Biochemist: What are the two sequences?

Structural biologist: The target, from UTP--glucose-1-phosphate uridylyltransferase of Pentapetalae, is: MINLGSEFEKISDFLSRFRSIPSIIELDSLTVRGDVWFGENITLKGRVSIAAKPGMKLEIPDGVVIENKDISEAVDM

The starting binder, a nanobody, is: QVQLQESGGGLVQAGGSLRLSCAASGSIASINAVGWYRQAPGKQREFVAISILGSTNYAGSVKGRFTISRDNAKNTVYLQMNSLEPEDTAVYYCNVAYSSREYWGQGTQVTVSA

A model of the two together, with the target as the first chain:
Amino acid sequence: MINLGSEFEKISDFLSRFRSIPSIIELDSLTVRGDVWFGENITLKGRVSIAAKPGMKLEIPDGVVIENKDISEAVDM
Amino acid sequence: QVQLQESGGGLVQAGGSLRLSCAASGSIASINAVGWYRQAPGKQREFVAISILGSTNYAGSVKGRFTISRDNAKNTVYLQMNSLEPEDTAVYYCNVAYSSREYWGQGTQVTVSA
């Protein structure tokens, strides 16, 4: 189950915010809220929640694997 | 390169249903993301529905009545529109992402009579 926020109501927003399609083979759920930008070669596993703080941009670095985590800032990765 | 053709529009009475289709031409294996937008005369184009990586979102005015879906084997995306109201009258456009590019269809007219 994937839930993207209103920041993804335009196709152009999808294209700019996802540098590559993340691997979601082992993903159970993903919730994205706020201004989140995904790098290349990202892997998402289990239950993942990514929420940028209000007014902040959250960048998910290239190559990271996120498994069963709630991410709101760079230190959470 | 990629051309999109919407179809399935037409005239329908309030309370009726239509299914819009957006067929992609060319050699595409799959569509990464698809959106439906509409424009009524004298108004700005507005968001209707979007599907990204299996996530779907709908404008509040159509939620519960419209359903976006796809048939990857046919490279076709659908918008099922139920319980249509005169306020749904507009030209409907599909918009897709493929190979890091954005493509728009030419639009299909939907007219809902009272």

Numbering is sequential along each chain, with no antibody scheme. All structures and outcomes here come from computation, not from experiment.

Biochemist: Where does the nanobody sit?

Structural biologist: On the target's N-terminal stretch, where a short helix presents Ile11, Phe14 and Leu15 between loops. The binder's CDR1 meets Phe14, its CDR3 covers all three, and its CDR2 reaches from Ile2 to Ile21. In the binder's framework, Phe47 rests against target Glu9, and Tyr37 hydrogen-bonds to that residue's backbone.

Biochemist: What do L53W and S55E do together in CDR2?

Structural biologist: Leu53 starts against target Ile21, while Ser55 contacts target Ile2 and Leu4 and hydrogen-bonds to their backbone. Computed binding goes down. Trp53 spreads over target Ile2, Phe14, Phe18, Pro22 and Ile24, but Glu55 lies against Met1 and Ile2 without the hydrogen bonds. Binder Asn32 gains target Ile21, and binder Ile52 loses Phe8. The bulkier pair may unsettle the loop, though neither swap can be blamed alone.

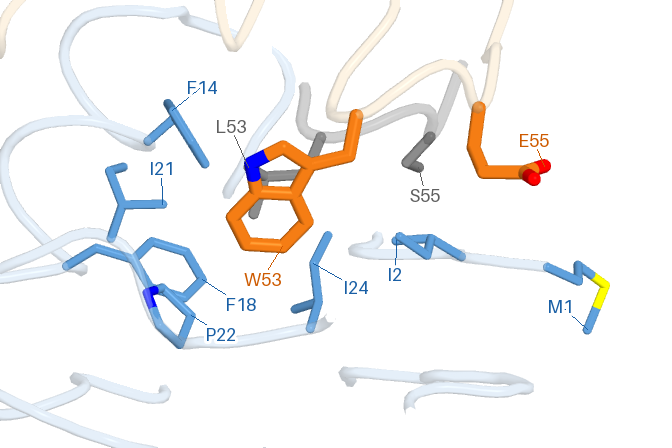
L53W and S55E near target Met1, Ile2, Phe14, Phe18, Ile21, Pro22 and Ile24, with old side chains gray, new ones orange and target residues blue. Each close-up shows one of several predicted models, with close polar atoms joined by dashes; the description keeps to bonds found in a majority of the models.

Biochemist: And V96I in CDR3?

Structural biologist: Val96 only grazes target Ile11. Predicted affinity is essentially unchanged, so the starting design remains the current lead. Ile96 is just as peripheral, and binder Asn32 picks up target Ile21 to no evident benefit.

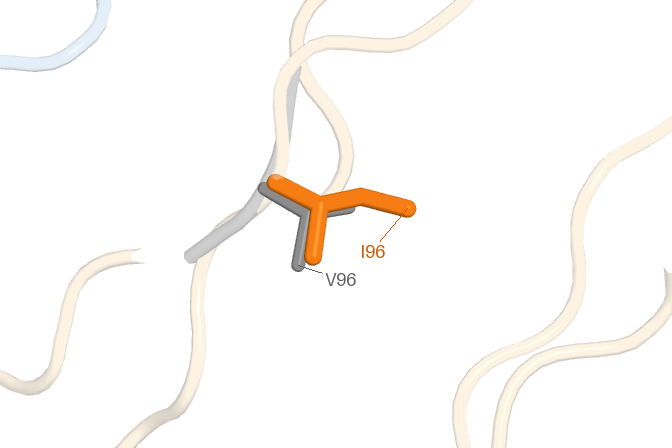
V96I, with no target residue close enough to be drawn.

Biochemist: What about N95L with R101K?

Structural biologist: In CDR3, Asn95 sits against target Ile11, and Arg101 brushes target Leu15. The predicted effect is strongly negative. No reliable binding pose emerges, so there are no new contacts to read, and either swap could be responsible.

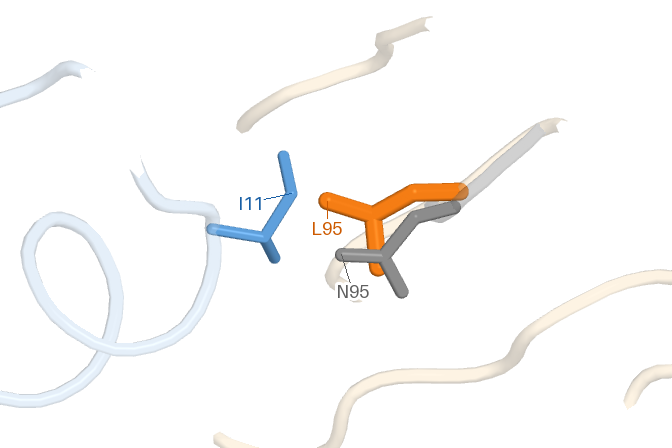
N95L laid onto the earlier design's pose, beside target Ile11.

Biochemist: How does N95T fare alone?

Structural biologist: It replaces the same asparagine beside target Ile11, and it badly underperforms in silico. The complex cannot be modelled with confidence. Threonine branches right next to the backbone and has a shorter polar reach, so this site may depend on asparagine's shape or polar end.

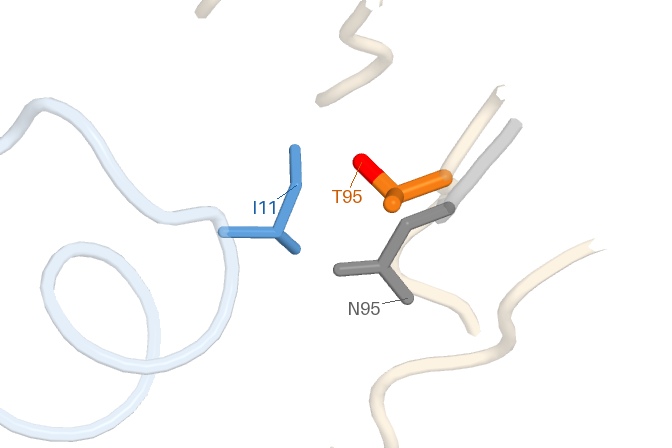
N95T beside target Ile11.

Biochemist: What happens with I52L?

Structural biologist: Ile52 in CDR2 nestles among target Leu4, Phe8 and Phe14. The swap is expected to reduce affinity sharply, and it leaves no trustworthy pose. Leucine is equally large and similarly hydrophobic but branches one carbon farther out, which suggests that this cluster selects for shape.

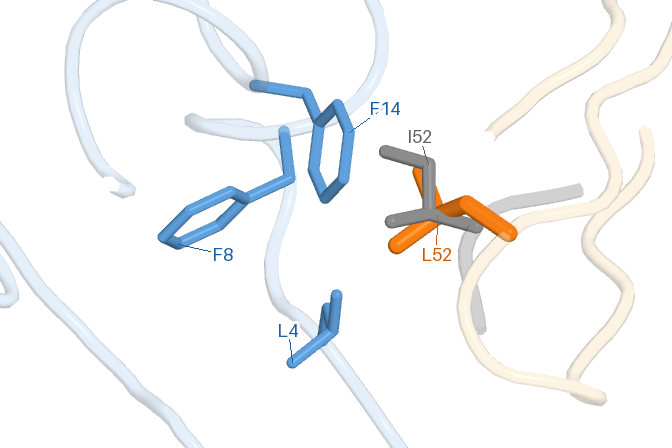
I52L among target Leu4, Phe8 and Phe14.

Biochemist: And S55M?

Structural biologist: That removes the serine bonded to the backbone of target Ile2 and Leu4. It is computed to be highly unfavorable, with no dependable pose. Methionine might seem suited to those hydrophobic neighbors, but it may need more room than there is.

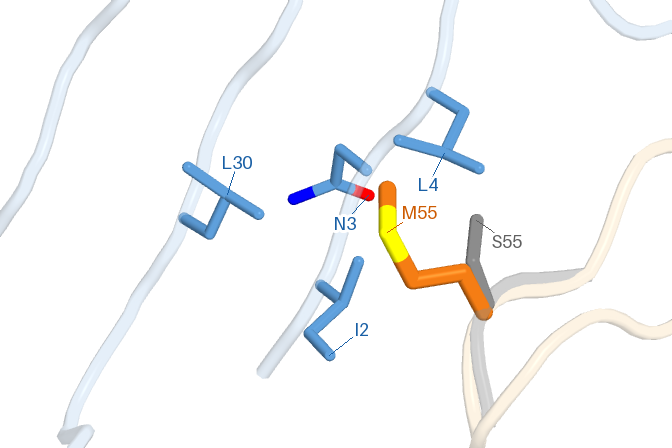
S55M laid onto the earlier design's pose, near target Ile2, Asn3, Leu4 and Leu30.

Biochemist: Does S55Q behave differently?

Structural biologist: It puts an amide in place of the same hydroxyl at target Ile2 and Leu4. Computed binding falls steeply, and the binder's placement is again uncertain. Being able to hydrogen-bond apparently does not compensate for a longer side chain.

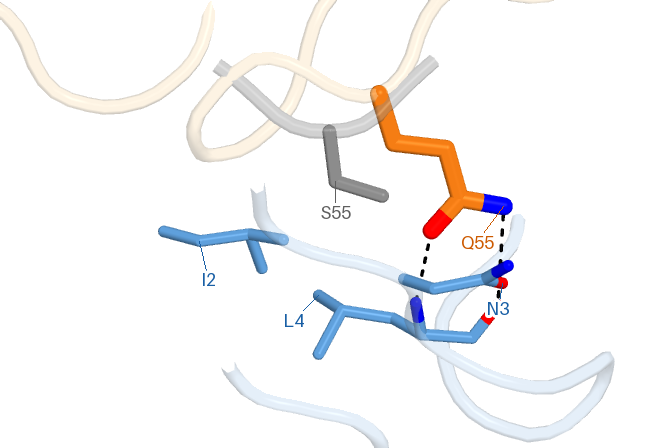
S55Q near target Ile2, Asn3 and Leu4.

Biochemist: What about S55F?

Structural biologist: Here a ring replaces the serine against target Ile2 and Leu4. This variant underperforms by a wide margin in silico and has no convincing pose. A rigid aromatic group is probably hard to fit so near the target's backbone.

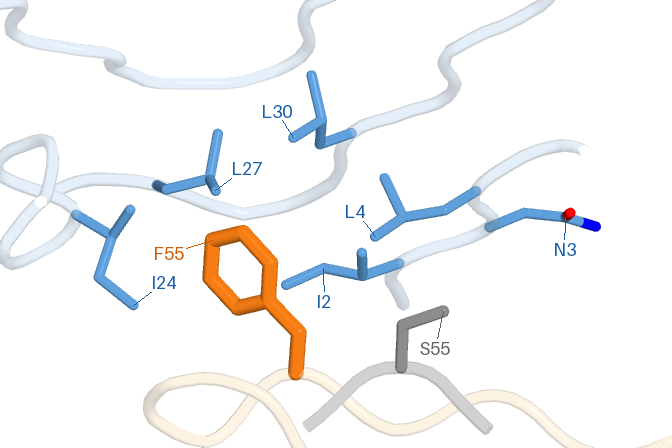
S55F near target Ile2, Asn3, Leu4, Ile24, Leu27 and Leu30.

Biochemist: And S55G?

Structural biologist: That takes away the side chain at target Ile2 and Leu4 altogether. The predicted effect is strongly positive, and this variant becomes the current lead. Gly55 only skims Ile2, and the hydrogen bonds are gone. Elsewhere, binder Leu53 gains target Pro22, and binder Asn32 gains Ile21. Glycine may relieve crowding or allow a backbone turn that seats CDR2 better. Serine's hydrogen bonds appear dispensable, so size is the likelier problem with the larger replacements.

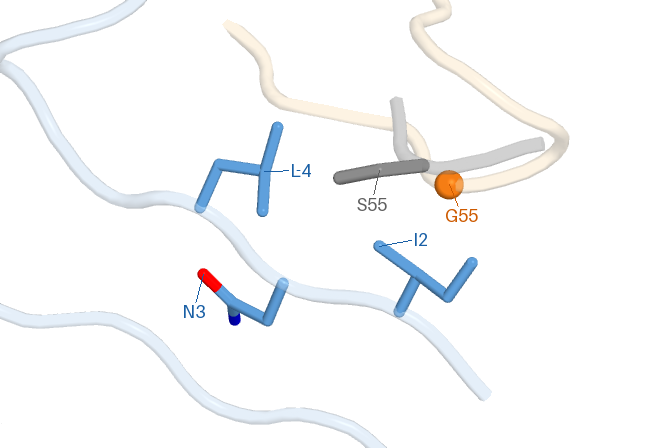
S55G near target Ile2, Asn3 and Leu4.

Biochemist: With Gly55 in place, what does I52V do?

Structural biologist: It trims one carbon from the isoleucine contacting target Leu4, Phe8 and Phe14. Computed binding drops a long way. Val52 keeps Leu4 and Phe14 but no longer reaches Phe8. Binder Ile50 also loses target Lys10, and binder Ala97 loses Phe14. Given the leucine result, the site seems to need both isoleucine's length and its branching.

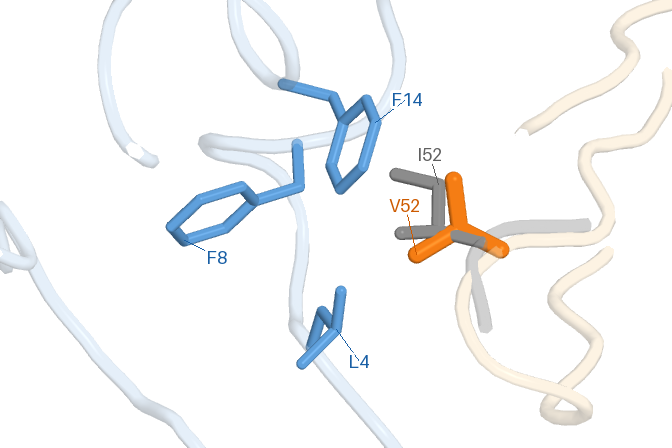
I52V among target Leu4, Phe8 and Phe14.

Biochemist: How about N57F with A97G?

Structural biologist: Asn57 in CDR2 lightly touches target Gly5, Ser6 and Glu9, while Ala97 in CDR3 lies against target Phe14 and Leu15. The pair is computed to be very unfavorable, and no credible pose results. The ring could crowd the target's loop, or glycine could leave a gap over the helix, but this variant cannot separate the two.

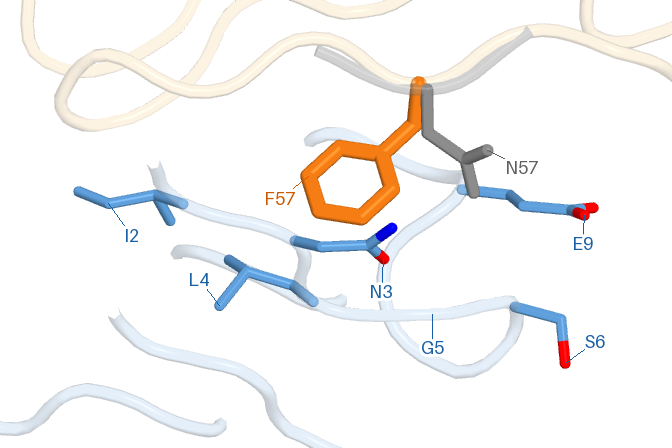
N57F laid onto the earlier design's pose, near target Ile2, Asn3, Leu4, Gly5, Ser6 and Glu9.

Biochemist: What does L53Y do?

Structural biologist: In the current lead, Leu53 rests on target Phe14, Phe18 and Pro22. Tyrosine is expected to reduce affinity greatly. It keeps those partners and adds Ile21, while binder Ile50 loses target Lys10. The ring may shift the rest of CDR2, though the contacts hardly explain so large a drop. As with the tryptophan variant, touching more of the target brings no predicted gain.

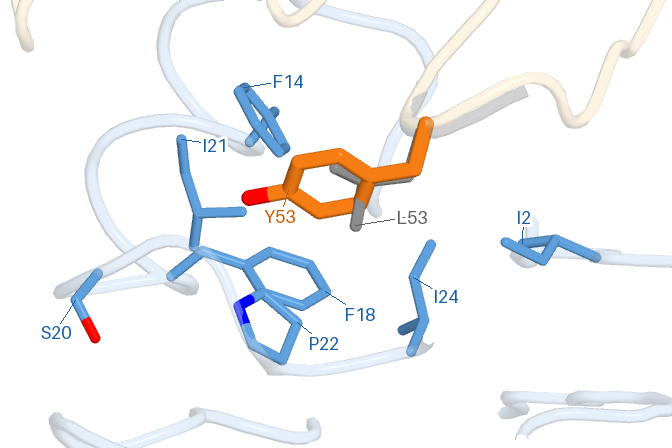
L53Y near target Ile2, Phe14, Phe18, Ser20, Ile21, Pro22 and Ile24.

Biochemist: And N32F with A33T in CDR1?

Structural biologist: Both original residues contact target Phe14, and Asn32 also reaches target Ile21. The predicted effect is severely negative, with no well-defined pose. Both swaps add bulk beside Phe14, so crowding is plausible, from either one or both.

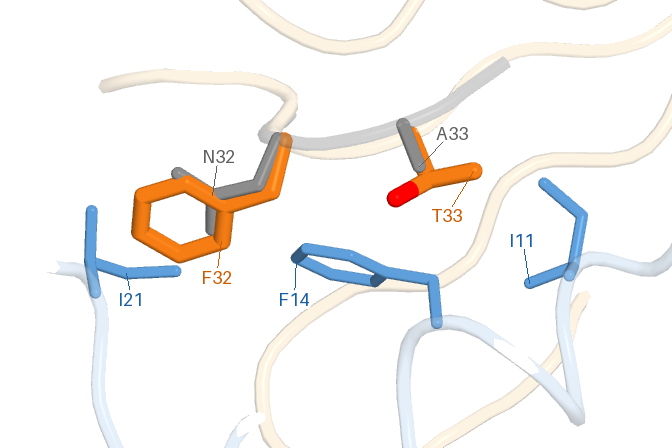
N32F and A33T laid onto the earlier design's pose, near target Ile11, Phe14 and Ile21.

Biochemist: What about N95D with S100R in CDR3?

Structural biologist: Asn95 sits against target Ile11, and Ser100 makes only glancing contact with target Leu15. This pair outperforms the current lead in silico and takes its place. Asp95 stays on Ile11, while Arg100 lies along Leu15 and hydrogen-bonds to the backbone of target Leu15 and Phe18. Arginine's long stem and terminal hydrogen-bond donors suit the exposed carbonyls at a helix's end. Aspartate, unlike threonine, preserves asparagine's shape. Neither swap is tested alone, so the credit belongs to the pair.

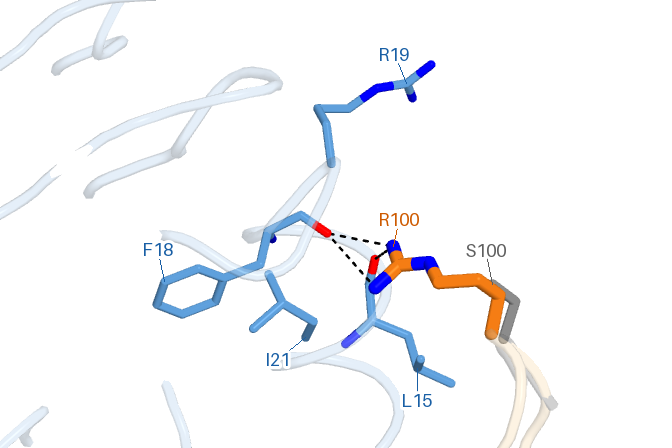
S100R near target Leu15, Phe18, Arg19 and Ile21.

Biochemist: How do N32S and V34A fare?

Structural biologist: In CDR1, Asn32 contacts target Phe14 and Ile21, and Val34 is at the fringe of target Ile11. Computed binding goes down. Ser32 holds Phe14 but loses Ile21, and Ala34 remains marginal. The lost reach may matter, or the smaller residue at 34 may support the loop less well.

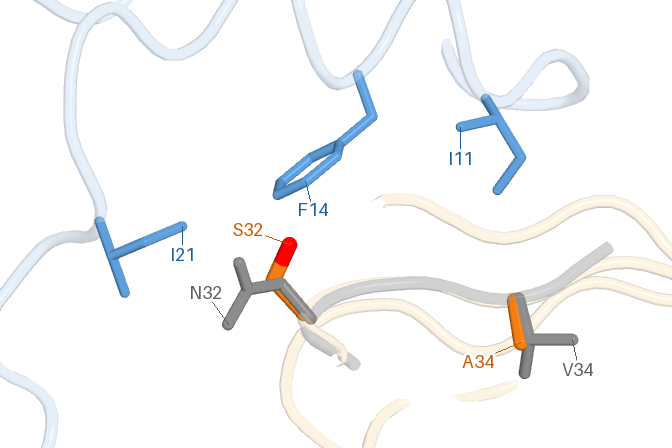
N32S and V34A near target Ile11, Phe14 and Ile21.

Biochemist: And G55R?

Structural biologist: Gly55 just skims target Ile2. Arginine there is expected to reduce affinity drastically, and no pose can be assigned with confidence. That fits the idea that this position needs minimal bulk or glycine's backbone freedom.

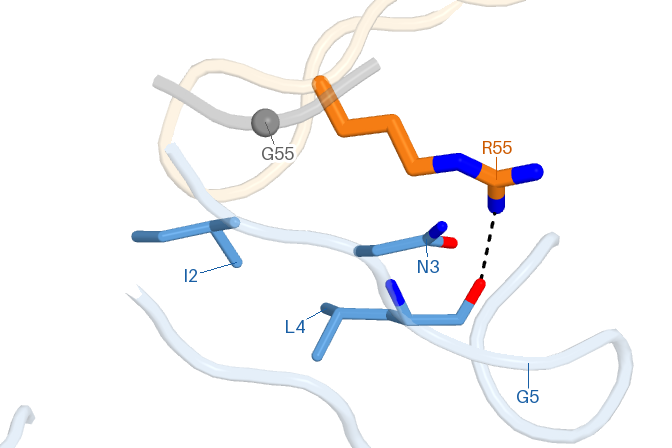
G55R near target Ile2, Asn3, Leu4 and Gly5.

Biochemist: What does V96M do?

Structural biologist: Val96 still has only slight contact with target Ile11. The swap is computed to be favorable, and it joins the current lead. Met96 is no more engaged with Ile11, so the contacts do not explain the gain. Since isoleucine was neutral in the earlier background, an unbranched side chain may help CDR3 settle, but that is conjecture.

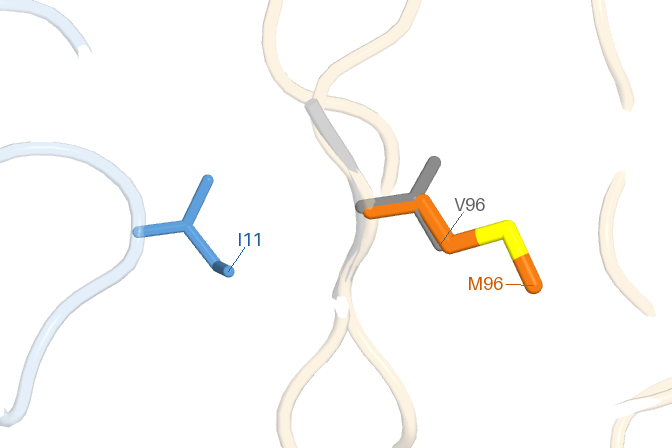
V96M near target Ile11.

Biochemist: Which design comes out best overall?

Structural biologist: The one carrying S55G, N95D, V96M and S100R. It far outperforms the starting design in silico, and its interface is predicted with confidence. Its sequence is: QVQLQESGGGLVQAGGSLRLSCAASGSIASINAVGWYRQAPGKQREFVAISILGGTNYAGSVKGRFTISRDNAKNTVYLQMNSLEPEDTAVYYCDMAYSRREYWGQGTQVTVSA

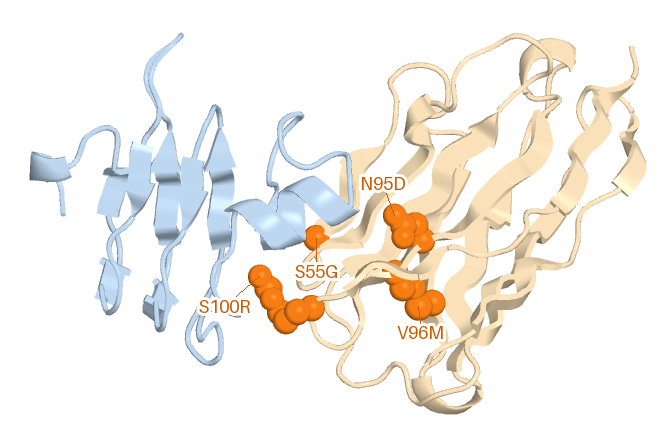
The whole final complex, with the target pale blue, the binder pale orange and side chains that differ from the start shown as orange spheres.

Biochemist: So what does this target want from a binder?

Structural biologist: The predictions favor a close fit around its hydrophobic helix and flanking loops. Binder Ile52 fills the space among target Leu4, Phe8 and Phe14, and Leu53 covers target Phe18 and Pro22. Small alanines at binder positions 33 and 97 lie against Phe14, Asn32 reaches target Ile21, and Ile50, Asp95 and Glu102 surround target Ile11. Polar anchors go to the target's backbone, from binder Tyr37 to Glu9 and Ile11, and from binder Arg100 to Leu15 and Phe18.

In the binder, the predictions favor glycine at 55, methionine at 96, and aspartate at 95 together with arginine at 100. They disfavor large side chains at 55, aromatic rings at 53, threonine at 95, and even leucine or valine at 52. Paired swaps also suggest caution about resizing the CDR1 residues, or about changing Asn57 and Ala97 together.